Student: What is the target, and how does the starting design sit on it?

The target is peptidyl-prolyl cis-trans isomerase C from Poriferisphaera corsica: MARAVASHILVSTEAEALELKKEIDAGVSSFADLAKQKSQCPSGRAGGSLGEFGQGDMVPEFDAVVFGDIELGKVSEPVKTQFGYHLLIVEKRIG

The starting design is a 79-residue minibinder: SQREREERREELRRLLKRIQFEREMFEYYEEQYFELKRKIRRGGGSKEDERELRRMEEILRNAREHLRELVEEARRVAQ

Here is the predicted structure of the unmutated complex.
Amino acid sequence: MARAVASHILVSTEAEALELKKEIDAGVSSFADLAKQKSQCPSGRAGGSLGEFGQGDMVPEFDAVVFGDIELGKVSEPVKTQFGYHLLIVEKRIG
Amino acid sequence: SQREREERREELRRLLKRIQFEREMFEYYEEQYFELKRKIRRGGGSKEDERELRRMEEILRNAREHLRELVEEARRVAQ
Repeated sequence: MARAVASHILVSTEAEALELKKEIDAGVSSFADLAKQKSQCPSGRAGGSLGEFGQGDMVPEFDAVVFGDIELGKVSEPVKTQFGYHLLIVEKRIG
Repeated sequence: SQREREERREELRRLLKRIQFEREMFEYYEEQYFELKRKIRRGGGSKEDERELRRMEEILRNAREHLRELVEEARRVAQ
């Protein structure tokens, strides 16, 4: 029943993910701009937007972060999937 | 029962959305794999590139099998 609006950036290595997180946290670059420049996923062209989705709609590794207690607008620690490392940011949680 | 049909319909919706997302990631990763393979074929690849290519091959094989399993599960749910 829980749903969320979130975005992600996919990169190949944990080191690159951590560098991007550092840039966003420091205010040097926006999440959306770095998604356009760096993300290896098609969603990167839309600033990394995943739109609105429910628990289980995406890969399971995302659920722990997106539907956990991370603060809205805060960039996650790198999340490992079989495709590389993701940064996640949750815009809102619904319901 | 009606409750069982509603649960099955919701399960199918979740499976189809997950399949769509994982297929999109798979296709992008596959493009990167072929790009690296072409680089190596042209003689521009390092030993590190060759190791990466083999790692990517394993990831693609596992992801393709997982997608097949998801599709089969969706078929079972849909009857």

Tutor: Every structure and outcome here is a computational prediction, not an assay result. The binder's first helix makes most of the contact. Its F21 rests against the target's hydrophobic L50, M58, V59 and F62, its Y28 against Q40, C41 and P42, and its K17 and R18 beside D57. The target's F83 meets binder M25 and Y29, along with A63 from the second helix.

Student: Each trial is compared with the baseline, the best design so far. What does E24->R do in the binder?

Tutor: It gives a poorer predicted binder. E24 only grazes the target's P42, and with arginine the binder has no reliable placement. So faint a contact does not explain the loss, though the longer, positive side chain may fit badly here.

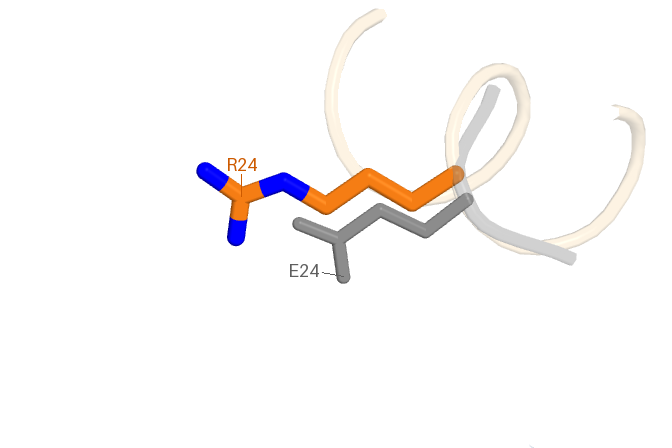
The E24->R site has no target residue near enough to draw; in close-ups, old side chains are gray, new ones orange and target residues blue. Only one of the repeated predictions is pictured each time, with dashes for its possible hydrogen bonds; a bond that most other predictions lack is treated as absent in the text.

Student: What about I59->Q, in the second helix?

Tutor: That is predicted to be neutral. Isoleucine lies against the target's Q82, whereas glutamine only brushes it, which suggests this contact contributes little. The baseline keeps I59.

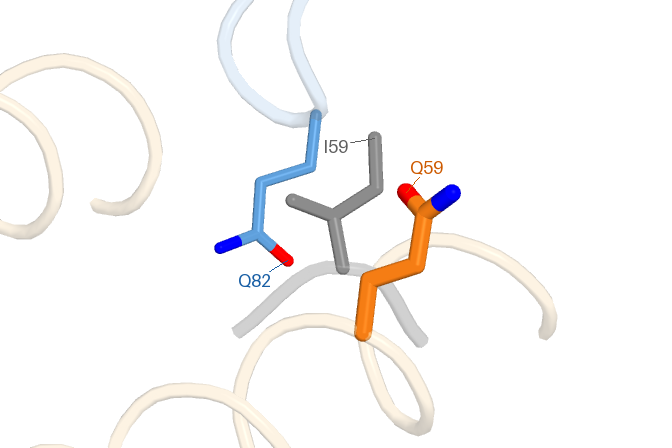
I59->Q is shown with the target's Q82.

Student: And K17->R with Y28->L?

Tutor: The calculation disfavors the pair. Binder K17 touches the target's F53 and D57, and Y28 covers Q40 through P42, but the variant's position is uncertain. Arginine preserves the charge while leucine gives up a broad ring, so I suspect the leucine, though the two are not separated.

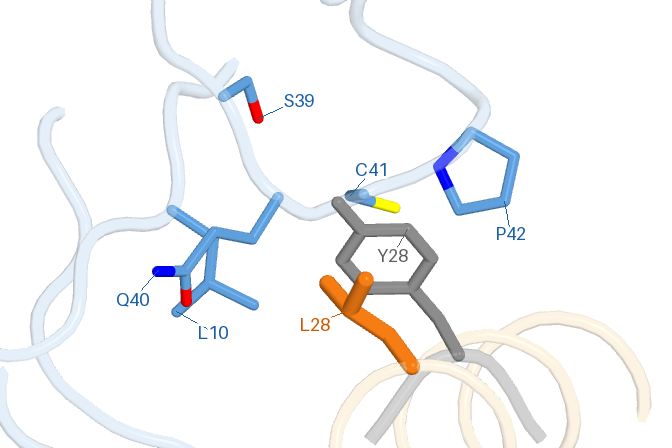
Y28->L is shown with the target's L10, S39, Q40, C41 and P42.

Student: How do F21->V and Y28->I fare together?

Tutor: They are expected to hurt. The rings that covered the target's hydrophobic patch and its Q40 to P42 stretch both become smaller, branched side chains, and no dependable complex emerges. These may lack the reach, and they also favor a helix less.

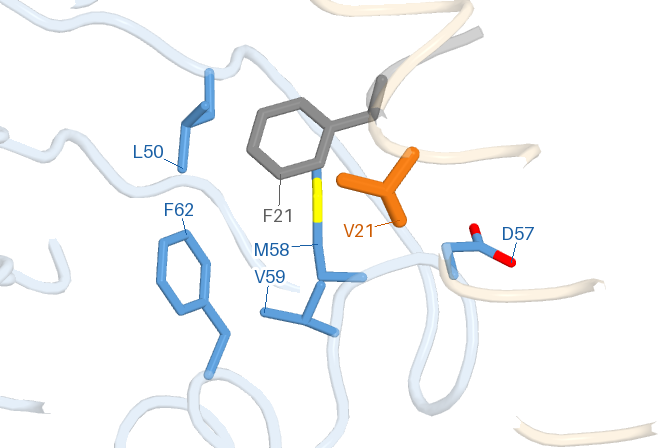
F21->V is shown with the target's L50, D57, M58, V59 and F62.

Student: What happens with F21->I and A63->T?

Tutor: This is expected to be a weaker binder, and it has no clear docking position. Isoleucine may underfill the space by the target's M58 and F62, while threonine adds bulk and a hydroxyl where alanine meets the target's F83. Either could be responsible.

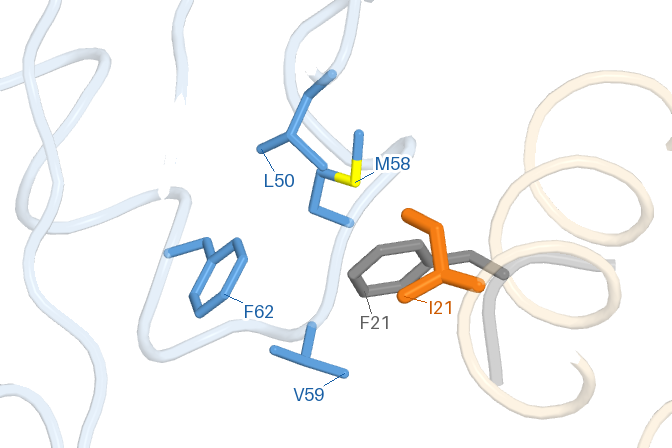
F21->I is shown with the target's L50, M58, V59 and F62.

Student: And E22->R with Y29->L?

Tutor: Together they are predicted to be deleterious. In the baseline, E22 leans on the target's V59 and Y29 on its F83. The variant cannot be placed reliably, so whether the charge reversal or the leucine matters more stays open.

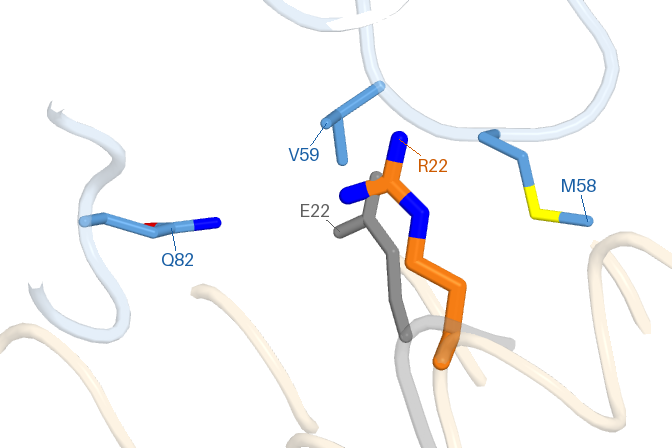
E22->R is shown with the target's M58, V59 and Q82.

Student: Take F21->M and M25->I. What is predicted?

Tutor: A poorer binder, with an unresolved binding mode. Both positions stay hydrophobic, but a flexible chain replaces the ring on the target's hydrophobic patch, and a branched one replaces the methionine on its F83. Shape seems to matter as well as greasiness.

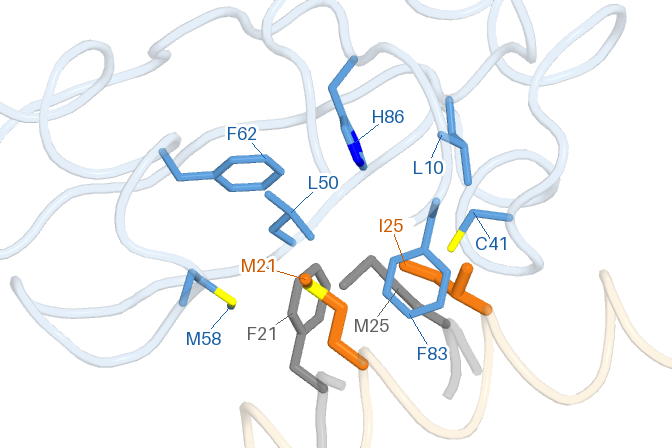
F21->M and M25->I are shown with the target's L10, C41, L50, M58, F62, F83 and H86.

Student: What does R14->Q do?

Tutor: The prediction is essentially unchanged. R14 only skims the target's Q55, G56 and D57, so there may be little to lose. The variant's placement is uncertain, however, which makes this weak evidence. The starting design remains the baseline.

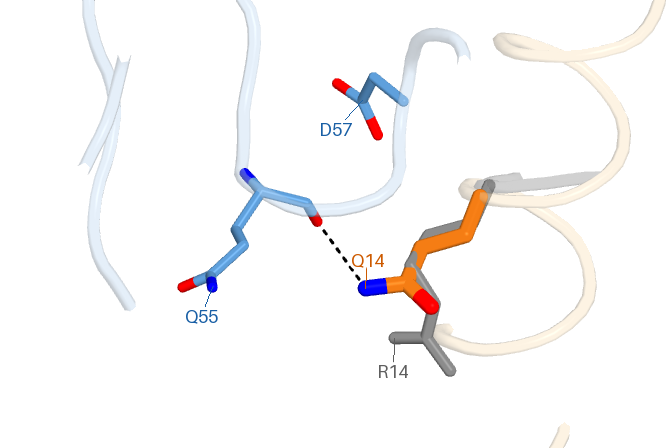
R14->Q is shown with the target's Q55 and D57.

Student: How about Y29->Q with N62->G?

Tutor: This is a far better predicted binder, and it becomes the baseline. Y29 simply rested on the target's F83. Q29 keeps that contact and hydrogen-bonds to the target's Q40 and the backbone of F83. Binder position 62 loses a faint touch on Q82. Elsewhere, binder K17 gains a salt bridge with D57, E22 reaches F83, and M25 reaches C41.

An amide can both donate and accept hydrogen bonds, so Q29 plausibly anchors the helix between two target loops. The glycine arrives with it, though, and may share the credit.

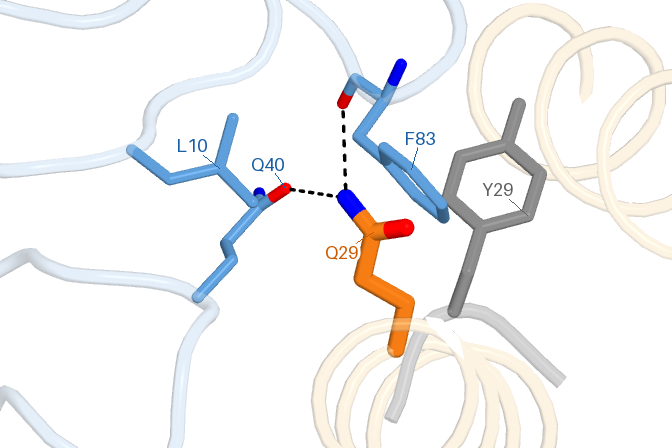
Y29->Q is shown with the target's L10, Q40 and F83.

Student: From that baseline, what about Y28->F and R55->K?

Tutor: They are expected to hurt. F28 still meets the target's Q40 and P42 but loses C41, and K55 loses arginine's contact with the target's T13. Binder H66 also stops packing against Q82. Tyrosine's hydroxyl or arginine's broad tip may help seat the binder, but this trial cannot say which.

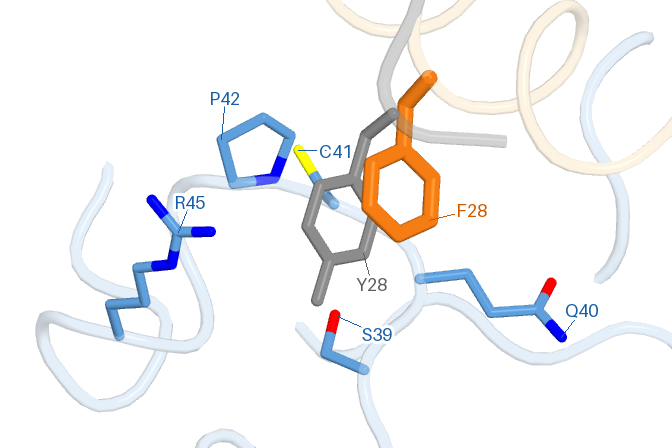
Y28->F is shown with the target's S39, Q40, C41, P42 and R45.

Student: And M25->E with H66->V?

Tutor: The calculation strongly disfavors them, and finds no trustworthy complex. M25 lies against the target's C41 and F83, where a charged carboxylate would probably be costly to bury. Valine also cannot make the side-chain hydrogen bond that H66 offers the target's Q82.

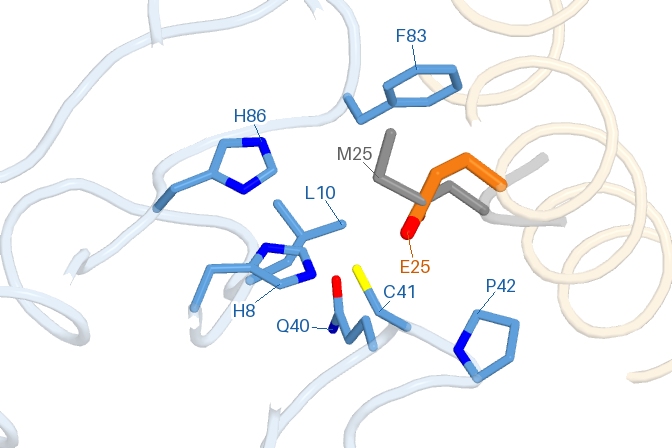
M25->E is shown with the target's H8, L10, Q40, C41, P42, F83 and H86.

Student: What comes of F21->M with E24->F?

Tutor: A much weaker binder is expected, with no settled position on the target. The ring on the target's hydrophobic patch is gone again, and a new one replaces the glutamate that grazed its P42, possibly crowding that spot. Every variant lacking F21 fares worse, although each carries a second replacement.

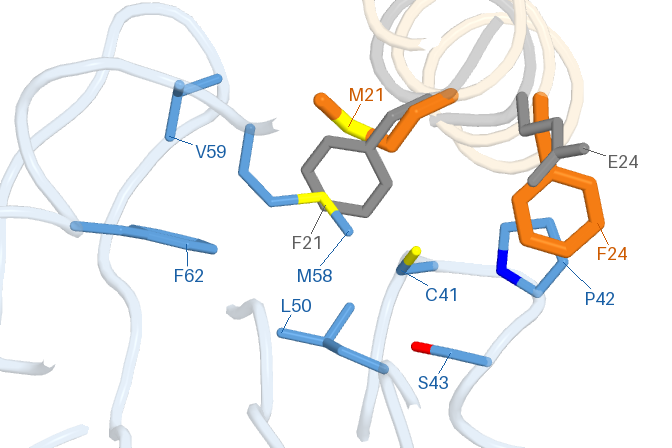
F21->M and E24->F, with the variant laid onto the earlier design's pose, are shown with the target's C41, P42, S43, L50, M58, V59 and F62.

Student: How do M25->W and A63->V fare?

Tutor: They are predicted to be highly deleterious. M25 and A63 meet the target's F83 from different helices, and both grow bulkier. The variant has no reliable placement, perhaps because too little room is left for that target ring.

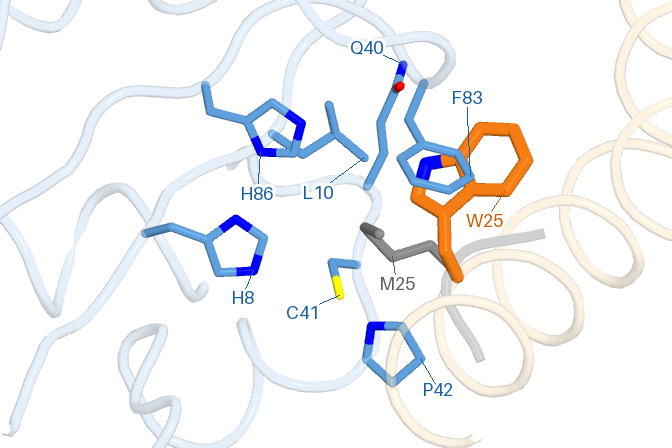
M25->W is shown with the target's H8, L10, Q40, C41, P42, F83 and H86.

Student: What about E24->A alone?

Tutor: It is predicted to be beneficial, and joins the baseline. Alanine only brushes the target's P42, as glutamate did, so the contacts do not explain the gain. A small, uncharged, helix-favoring residue may simply suit this spot, which would also fit the results with arginine and phenylalanine.

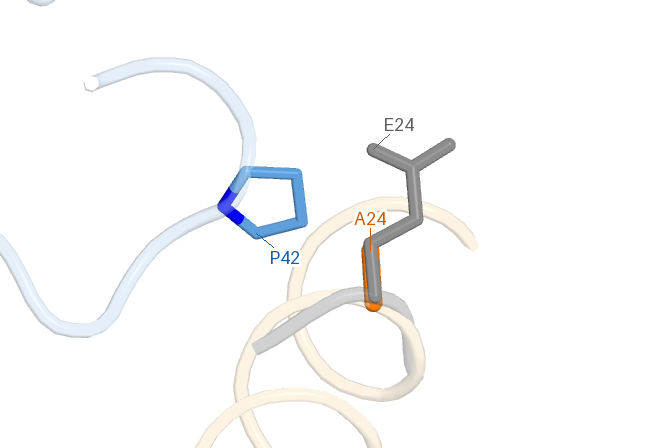
E24->A is shown with the target's P42.

Student: And R18->Q with A63->G?

Tutor: That makes a far poorer predicted binder, without a dependable docking position. R18 lies on the target's P60 and has a backbone hydrogen bond with D57. Glutamine could in principle keep that bond, but offers a shorter side chain for packing. Glycine removes the methyl touching the target's F83 and may loosen the second helix. The blame cannot be divided.

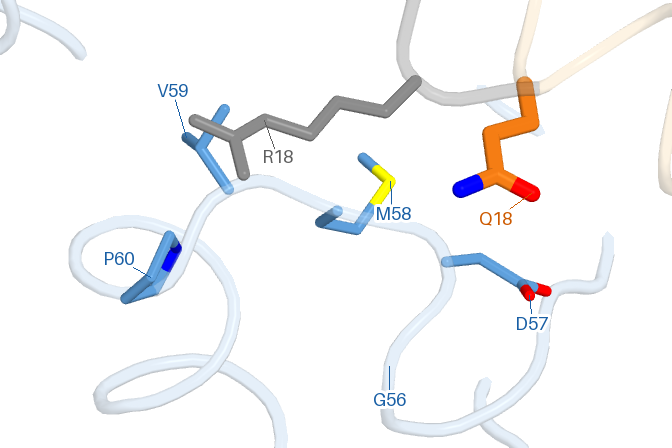
R18->Q is shown with the target's G56, D57, M58, V59 and P60.

Student: What do E10->D and E22->G do?

Tutor: The calculation favors them, and both enter the baseline. Binder position 10 has no lasting target contact before or after. E22 pressed on the target's V59 and F83, whereas glycine only grazes F83, and binder H66 and L67 now pack against that ring. The target's D57 loses its salt bridge with binder R13 and its backbone bond with R18, while binder K17 is no longer close to the like-charged target R3.

Removing a long, charged side chain may let the second helix close on F83, consistent with the earlier arginine variant, but neither replacement is tested alone.

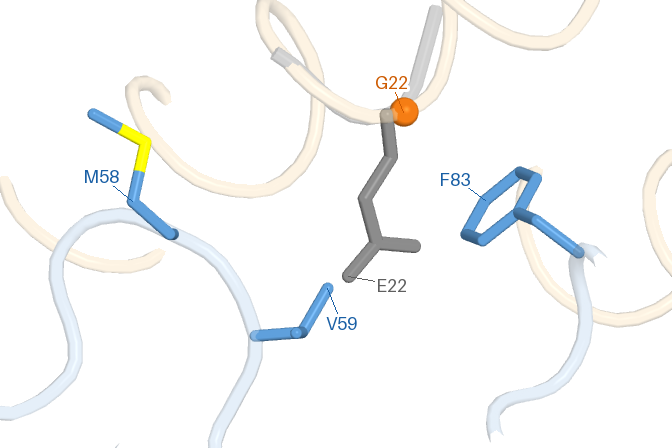
E22->G is shown with the target's M58, V59 and F83.

Student: Which design is best overall?

Tutor: The one carrying E10->D, E22->G, E24->A, Y29->Q and N62->G. It is a far better predicted binder than the start, and its interface is modelled with confidence.

Its sequence is: SQREREERRDELRRLLKRIQFGRAMFEYQEEQYFELKRKIRRGGGSKEDERELRRMEEILRGAREHLRELVEEARRVAQ

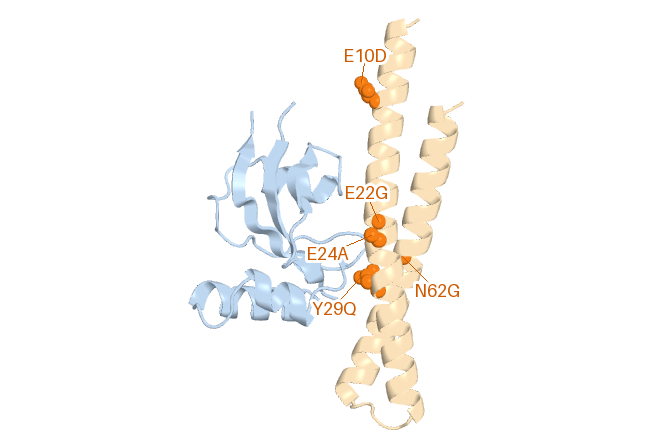
The final complex is shown with the target pale blue, the binder pale orange and the side chains that differ from the start as orange spheres.

Student: So what does this target want from a binder?

Tutor: The predictions favor a hydrophobic center with polar anchors around it. Binder F21 supplies a ring for the target's L50, M58, V59 and F62, and M25 a flexible nonpolar chain for L10, C41 and F83. Y28 spreads over Q40, C41, P42 and R45, while Q29 hydrogen-bonds to Q40 and the F83 backbone. At one end, binder K17 pairs with D57 and R18 lies on G56 and P60. From the second helix, I59, A63, H66 and L67 gather around the target's F83, R55 meets T13, and E52 hydrogen-bonds to S12 and Q40.

Small residues are favored at binder positions 22 and 24. The calculations argue against arginine at either, against replacing F21 or Y28, against charge, branching or extra bulk at 25, and against enlarging or removing the methyl at 63. Most of those warnings come from paired replacements, so they are firmer for the combinations than for any single position.